Interface mutations in a nanobody designed against a DUF433 protein

A surface that mixes exposed aromatic and aliphatic side chains with charged and polar groups poses a chemical problem: a binder must cover the greasy parts while replacing the hydrogen bonds that the polar parts made with water. The DUF433 domain-containing protein of Oscillatoria sp. SIO1A7 presented such a site, spread over helices and loops. All structures and binding outcomes here were computed by a model, not measured.

Target sequence: MNLKELKPKLMALTPAEKTEAIQILAQSLAWPGIEKTLGICVGDACIAGTRVPVWGLVDYRRLGTTDEQILKSFPHLTETDLANAWAYASQYPDEIEAAIKRNELITQNLNLKT

Starting nanobody: QVQLVESGGGLVQAGGSLRLSCAASGSIFDIFDVGWYRQAPGKQRELVATINTNGYINYADSVKGRFTISRDNAKNTVYLQMNSLKPEDTAVYYCRHVLYTTSYFGSYWGQGTQVTVSS

Structure prediction before any mutation:
Amino acid sequence: MNLKELKPKLMALTPAEKTEAIQILAQSLAWPGIEKTLGICVGDACIAGTRVPVWGLVDYRRLGTTDEQILKSFPHLTETDLANAWAYASQYPDEIEAAIKRNELITQNLNLKT
Amino acid sequence: QVQLVESGGGLVQAGGSLRLSCAASGSIFDIFDVGWYRQAPGKQRELVATINTNGYINYADSVKGRFTISRDNAKNTVYLQMNSLKPEDTAVYYCRHVLYTTSYFGSYWGQGTQVTVSS
Repeated sequence: MNLKELKPKLMALTPAEKTEAIQILAQSLAWPGIEKTLGICVGDACIAGTRVPVWGLVDYRRLGTTDEQILKSFPHLTETDLANAWAYASQYPDEIEAAIKRNELITQNLNLKT
Repeated sequence: QVQLVESGGGLVQAGGSLRLSCAASGSIFDIFDVGWYRQAPGKQRELVATINTNGYINYADSVKGRFTISRDNAKNTVYLQMNSLKPEDTAVYYCRHVLYTTSYFGSYWGQGTQVTVSS
């Protein structure tokens, strides 16, 4: 699908929907190599074209895993992919923190309640 | 429900050895890696060693050549052989299993086992 085919659908949006679409597009240009897609990583920010969430990579990094070790563990990722993930996390630290904490809460509920 | 139970910790003199075990109970699917992390008083939890599903093994630089990670898939158990222990290895050691699927990325932690290395 090209822009000429998409244009009629974009022009049919309400003013509110057009504003939202502009914000989505502006954000995608600010996030090189990062995607948020519903149904992939439950909509979390991921390395584009993969299902590797940025918050998961940040969690490895916080625990002391080096970039070299991450790349060996995820052989389909590149140094550029990690750089893009780190830049995203630096720009949206609260989003990433919330995602990490969400995973911790889910894990605690599954493991043990004493 | 998945539970991870660490064992094998204790008090040992510098230069000594310990072997940690982490047994997993319950149903675990889509394991991406398993491994050991440690937390010393006043410090952040940090990597010690992991084995990922591709067989790649990561070690923290501070433990390379002294620690060896291994696993027994039949017993759902991961081991950490710790040799030439130093006082700076004193920490609570945690087992971790990381799961990674098309719709889930997350981890399970054990409760920890204390390792104390006396000078």

Numbering is sequential along each chain and follows no antibody scheme. Residues belong to the nanobody unless marked as the target's.

The first mutant was Asp33→Gly/Tyr108→Val. Asp33 in CDR1 had hydrogen-bonded to target Tyr60, and Tyr108 in CDR3 had rested on target Thr107, Leu110 and Asn111. Predicted affinity was far lower than for the starting design. Glycine made no steady contact and valine only grazed the helix, so either truncation could have removed useful support.

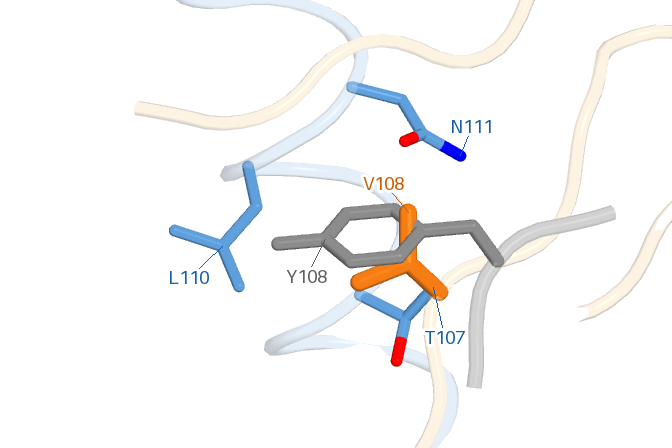
Tyr108→Val beside target Thr107, Leu110 and Asn111, with the old side chain gray, the new one orange and the target blue. In every panel, a dashed line is a polar contact in that particular model; the text counts only contacts that most of the models share.

Phe32→His/Phe105→Met replaced a CDR1 ring lying on target Ser73 and Phe74 and a CDR3 ring covering target Pro53, Trp55, Gly56, Tyr60 and Phe74. Predicted affinity was higher, and this became the running best. His32 kept the packing and added hydrogen bonds to target Tyr60 and the target Ser73 backbone, while Met105 retained most of the hydrophobic patch. A polar ring at one site and a flexible chain at the other may both have helped.

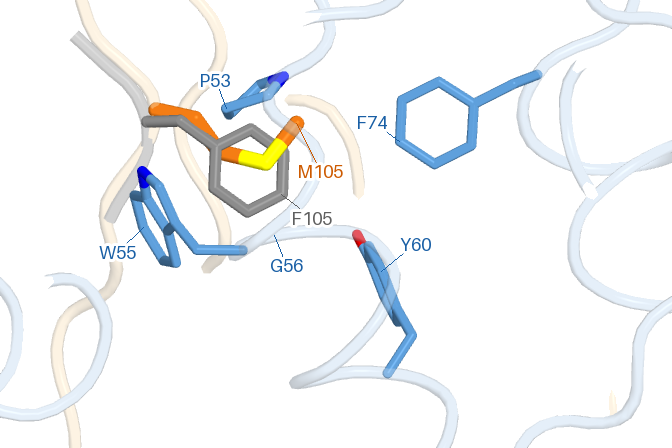
Phe105→Met with target Pro53, Trp55, Gly56, Tyr60 and Phe74.

In Tyr56→Asn/Thr102→Gly, the CDR2 tyrosine had leaned on target Lys72 and the CDR3 threonine on target Arg51. The mutant had lower predicted affinity than the running best. Asn56 still met the lysine, but Gly102 hardly reached the arginine, and Asn52 lost its hydrogen bonds to target Ser73. Smaller side chains may have left both loops less well braced.

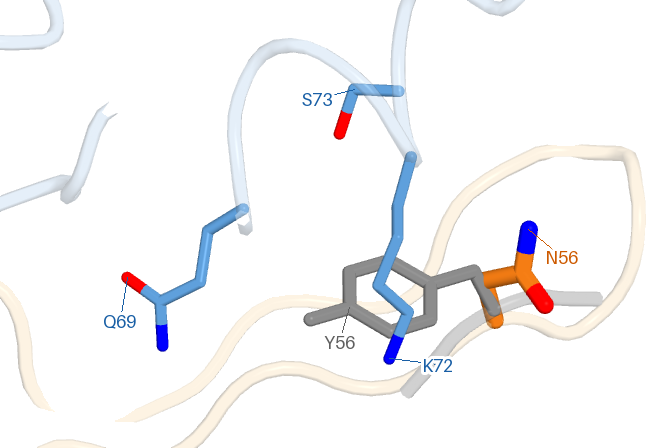
Tyr56→Asn with target Gln69, Lys72 and Ser73.

Tyr59→Ser/Arg96→Lys/Ser103→Thr altered a light CDR2 contact with target Gln69, a CDR3 salt bridge to target Asp59 and a light CDR3 contact with target Cys41 and Val42. Predicted affinity came out lower. Lys96 preserved the salt bridge and Thr103 gained a main-chain hydrogen bond with target Cys41, but His32 and Asn52 lost hydrogen bonds to target Tyr60 and Ser73, respectively. Those losses perhaps outweighed the gains.

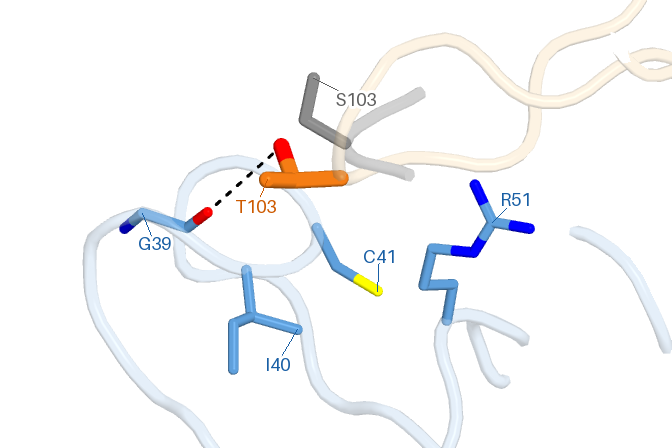
Ser103→Thr with target Gly39, Ile40, Cys41 and Arg51.

Arg96→His/Val98→Ser changed the partner of target Asp59 and a CDR3 valine that had sat against target Tyr60. Predicted affinity was far lower, and the nanobody could not be placed reliably. Histidine is shorter than arginine and mostly neutral, so loss of the salt bridge was a plausible cause, although serine also removed nonpolar surface.

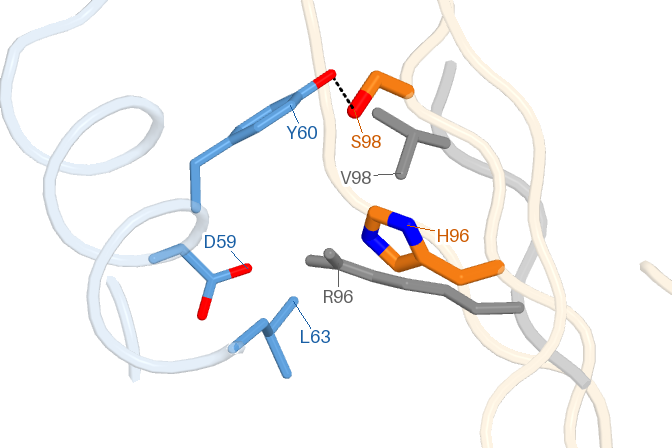
Arg96→His/Val98→Ser with target Asp59, Tyr60 and Leu63.

Asp33→Asn/Thr101→Gly/Ser103→Arg replaced the aspartate bonded to target Tyr60, a CDR3 threonine brushing target Arg51 and the serine near target Cys41 and Val42. Much lower predicted affinity followed. With no dependable model of the complex, the effects of a lost negative charge, a looser backbone and an added cation could not be separated.

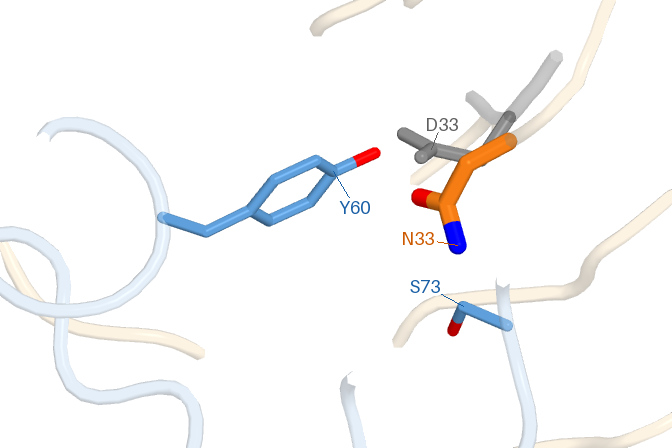
Asp33→Asn with target Tyr60 and Ser73.

In Asp33→Glu/Asn58→Tyr/Ser103→Asn, the same aspartate and serine changed alongside CDR2 Asn58, which had hydrogen-bonded to target Gln69. Predicted affinity fell far below that of the running best. Glu33 bonded to target Tyr60 and Ser73, Tyr58 still bonded to target Gln69, and Asn103 stayed peripheral. However, His32 and Asn52 lost earlier hydrogen bonds, suggesting that the longer side chains had rearranged their neighbors.

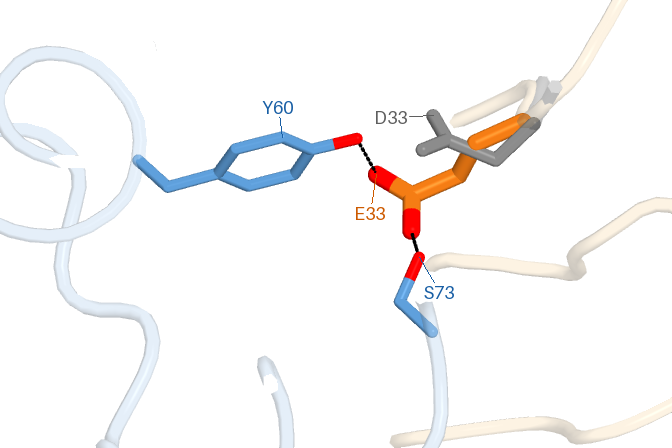
Asp33→Glu with target Tyr60 and Ser73.

Asp33→Leu/Tyr104→Ile put aliphatic groups in place of the partner of target Tyr60 and a CDR3 tyrosine that had skimmed target Asn103. Predicted affinity was far lower, and no trustworthy binding geometry emerged. The leucine side chain cannot accept a hydrogen bond, which may have contributed.

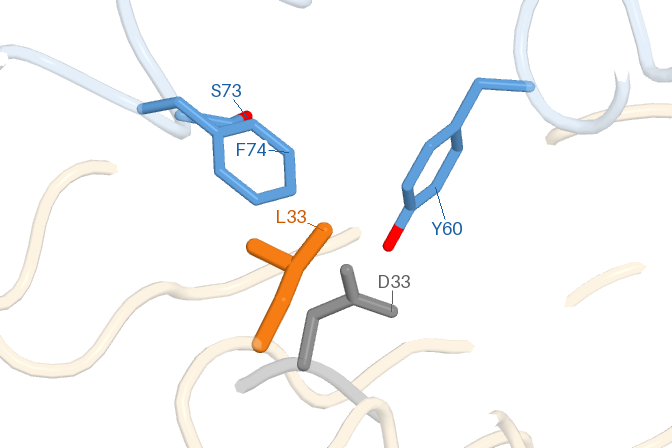
Asp33→Leu with target Tyr60, Ser73 and Phe74.

Gly106→Asn/Ser107→Ala changed a CDR3 glycine lying loosely by target Trp55 and Asn103 and a serine whose backbone had bonded to target Thr107. With higher predicted affinity, this mutant became the running best. The Ala107 backbone bonded to target Asn103 as well as Thr107, whereas Asn106 made little contact. Replacing glycine may have steadied the loop, and alanine may have seated it better against the helix.

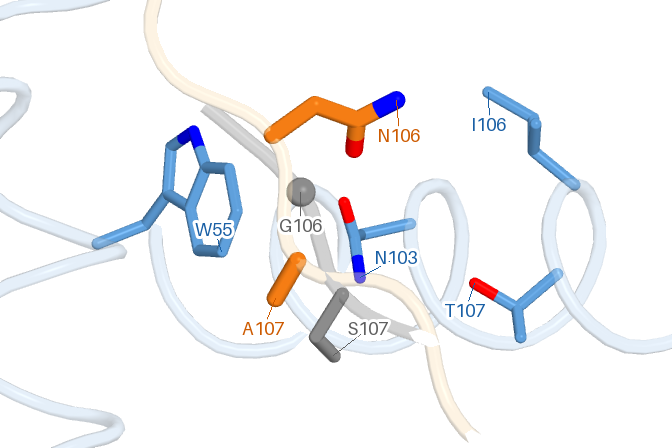
Gly106→Asn/Ser107→Ala with target Trp55, Asn103, Ile106 and Thr107.

His32→Tyr/Tyr100→Trp enlarged the ring that had bonded to target Ser73 beside target Phe74, and the CDR3 ring resting on target Arg51. The result was lower predicted affinity. Tyr32 kept the bond to the target Ser73 backbone, and Trp100 spread over target Arg51, Val52, Phe74 and His76. Asn52 and Asn58 lost hydrogen bonds, however, so the added bulk may have displaced CDR2.

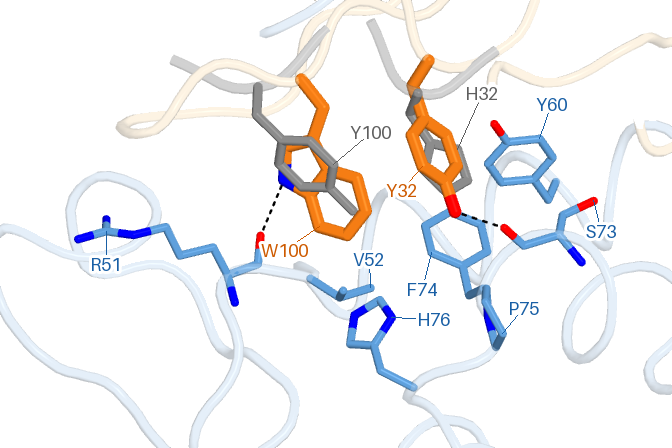
His32→Tyr/Tyr100→Trp with target Arg51, Val52, Tyr60, Ser73, Phe74, Pro75 and His76.

Asp33→Ala/Met105→Phe removed the carboxylate bonded to target Tyr60 and restored a ring where methionine had met target Pro53, Gly56 and Phe74. Predicted affinity was lower. Phe105 kept those contacts and added target Trp55, while Ala33 scarcely reached target Tyr60, making the missing hydrogen bond the more evident suspect.

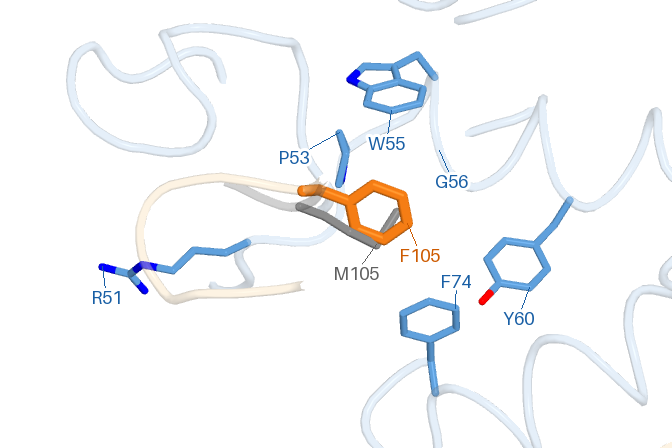
Met105→Phe with target Arg51, Pro53, Trp55, Gly56, Tyr60 and Phe74.

Tyr100→Phe/Ser103→Leu/Tyr104→Arg changed CDR3 residues that had, respectively, rested on target Arg51, paired backbones with target Cys41 and lain against target Cys41 and Val42. Predicted affinity was higher, and all three mutations entered the running best. Phe100 covered target Arg51, Val52 and Phe74, Leu103 paired backbones with target Val42, and Arg104 made only glancing contacts. A ring without a hydroxyl may have suited this largely nonpolar patch, though no mutation could be credited alone.

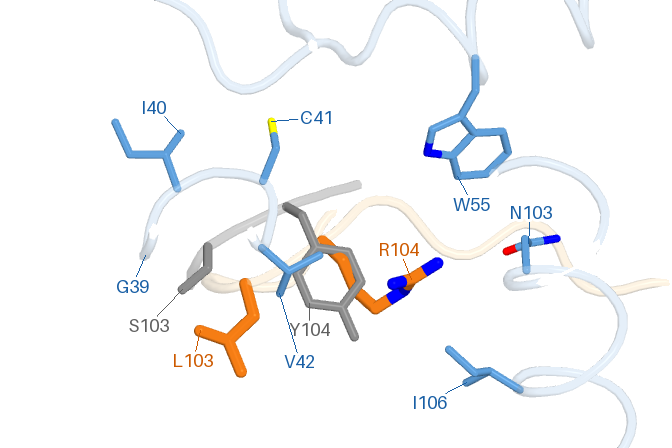
Ser103→Leu/Tyr104→Arg with target Gly39, Ile40, Cys41, Val42, Trp55, Asn103 and Ile106.

Asp33→Glu/Thr102→Arg/Met105→Phe replaced the partner of target Tyr60, a threonine loosely adjoining target Gly39, Ile40 and Arg51, and the methionine on target Pro53, Trp55 and Gly56. This combination lowered predicted affinity. Glu33 bonded to target Tyr60 and Ser73, the Arg102 backbone bonded to target Arg51, and Phe105 extended to target Tyr60. Asn52 and Tyr56 lost contacts with target Ser73, possibly because glutamate competed for it.

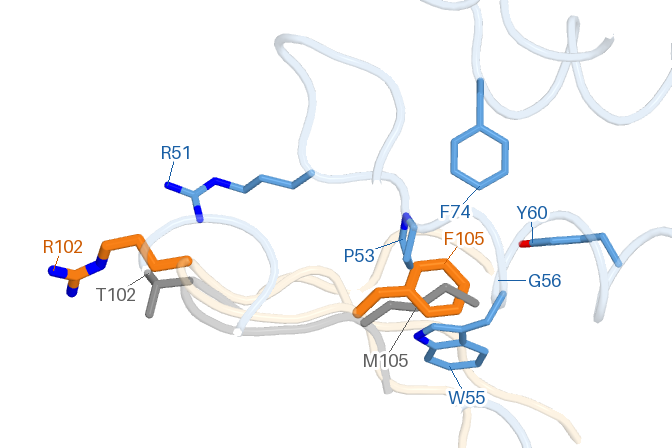
Thr102→Arg/Met105→Phe with target Arg51, Pro53, Trp55, Gly56, Tyr60 and Phe74.

In Val98→Thr/Tyr108→Ile, the valine had lightly touched target Tyr60 and the tyrosine had rested on target Thr107. Predicted affinity proved lower. Thr98 gained a hydrogen bond to target Tyr60 and Ile108 kept its packing, so the contacts did not explain the decline.

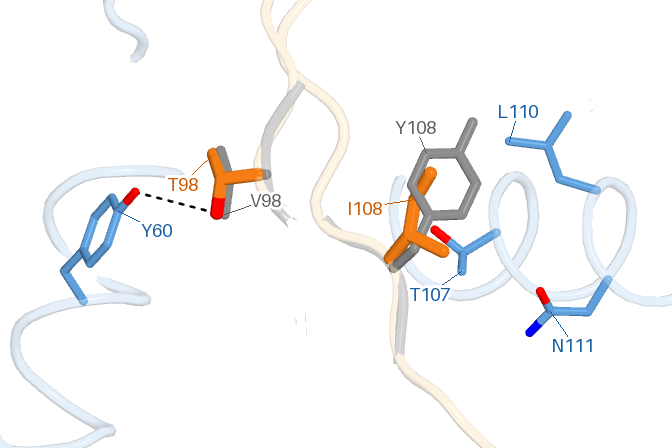
Val98→Thr/Tyr108→Ile with target Tyr60, Thr107, Leu110 and Asn111.

His32→Leu/Ala107→His exchanged the ring at target Ser73 and Phe74 and the alanine whose backbone had bonded to target Asn103 and Thr107. Predicted affinity was far lower. His107 reached across target Trp55, Gly56 and Tyr60 and bonded to target Asp59, but lost the bond to target Thr107. Leu32 only grazed target Phe74, and Asn52 and Asn58 lost hydrogen bonds. Disruption around target Ser73 probably contributed.

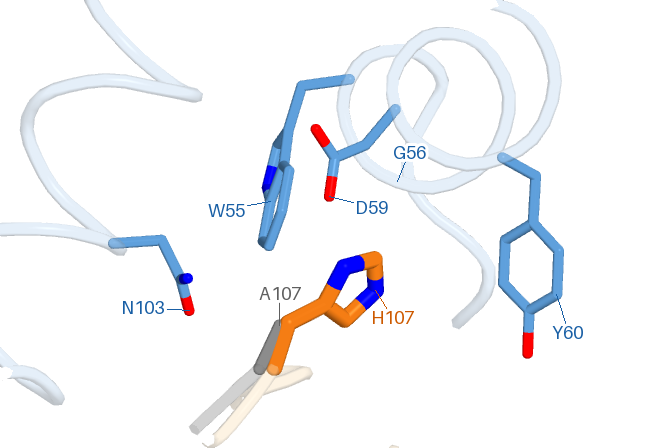
Ala107→His with target Trp55, Gly56, Asp59, Tyr60 and Asn103.

Asp33→Glu/Leu103→Ala/Tyr108→Arg involved residues that had contacted target Tyr60, Val42 and Thr107, respectively. The mutant showed lower predicted affinity. Ala103 paired backbones with target Cys41 and Val42, and Arg108 still lay on target Thr107. Glu33 again reached target Ser73 as Asn52 and Tyr56 lost packing there, consistent with crowding by the longer acid.

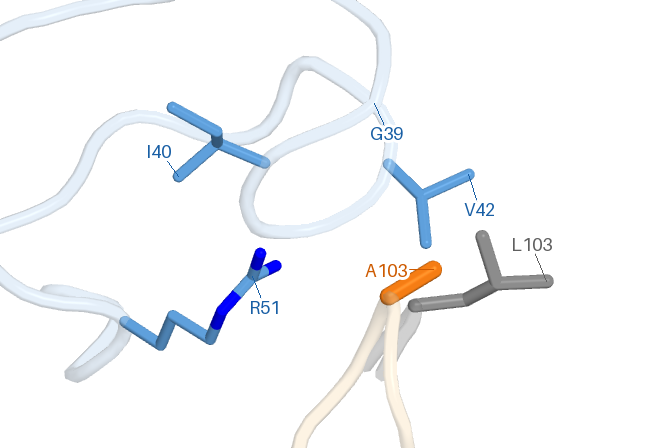
Leu103→Ala with target Gly39, Ile40, Val42 and Arg51.

Phe100→Ile/Ala107→Leu replaced the ring on target Arg51, Val52 and Phe74 and the alanine bonded to target Asn103 and Thr107. Predicted affinity was essentially unchanged, and the running best was retained. Ile100 held only target Phe74, while Leu107 settled against target Trp55, Asp59 and Asn103, so losses and gains may have canceled.

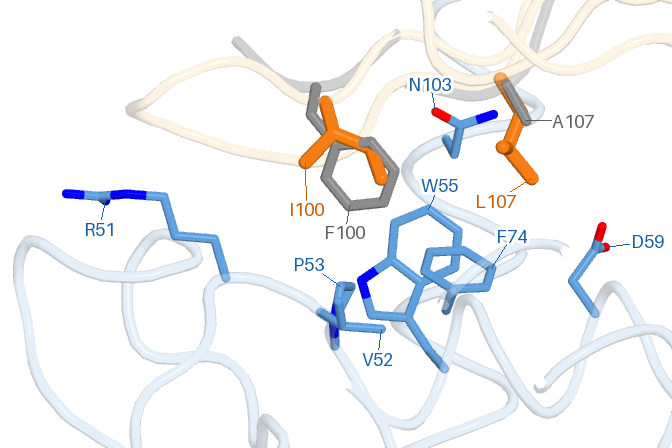
Phe100→Ile/Ala107→Leu with target Arg51, Val52, Pro53, Trp55, Asp59, Phe74 and Asn103.

His32→Phe/Arg104→Gly/Ala107→Gly changed the histidine bonded to the target Ser73 backbone, an arginine loosely bordering target Val42, Trp55 and their neighbors, and the alanine bonded to target Asn103 and Thr107. Predicted affinity was lower. Phe32 packed without the hydrogen bond, Gly104 had no lasting contact, and Gly107 bonded only to target Asn103. Lost polar contacts and a floppier CDR3 were both plausible causes.

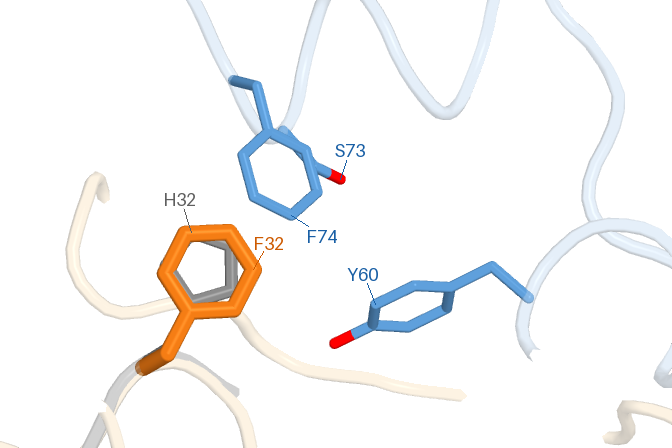
His32→Phe with target Tyr60, Ser73 and Phe74.

The best design overall carried Phe32→His/Tyr100→Phe/Ser103→Leu/Tyr104→Arg/Phe105→Met/Gly106→Asn/Ser107→Ala. Its interface was confidently modeled, and its predicted affinity was far higher than that of the starting nanobody.

Final sequence: QVQLVESGGGLVQAGGSLRLSCAASGSIFDIHDVGWYRQAPGKQRELVATINTNGYINYADSVKGRFTISRDNAKNTVYLQMNSLKPEDTAVYYCRHVLFTTLRMNAYWGQGTQVTVSS

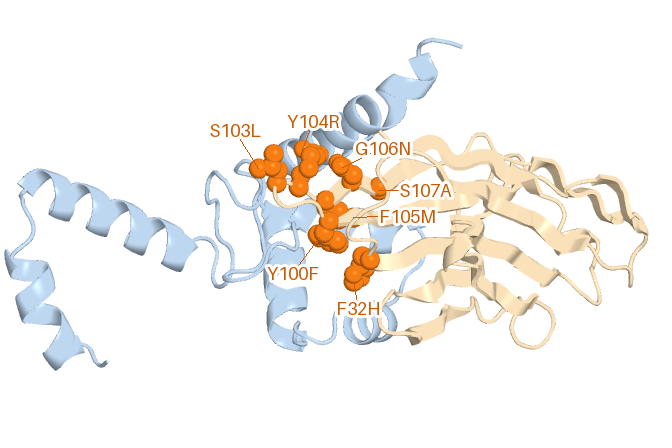
The final complex, with the target pale blue, the nanobody pale orange and side chains that differ from the start as orange spheres.

Because mutations always came in groups, the preferences at single positions remained inferences. Around target Tyr60 and Ser73, the predictions favored a compact polar network: a small hydrogen-bonding ring at His32, a short acid at Asp33 and an amide at Asn52, flanked by Tyr56 on target Lys72 and Asn58 on target Gln69. Arg96 supplied a long cation for target Asp59, while framework Tyr37, Arg45 and Trp109 surrounded target Leu63. In CDR3, the favored design placed nonpolar Phe100 on target Arg51, Val52 and Phe74, flexible Met105 on target Pro53, Trp55 and Gly56, and Asn106 and Tyr108 on target Thr107. Leu103 and Ala107 acted through backbone hydrogen bonds, and leucine appeared tolerable at binder position 107. The predictions disfavored combinations that replaced His32, Asp33 or Arg96, introduced glycine into CDR3, or gained local contacts at the expense of the network around target Ser73.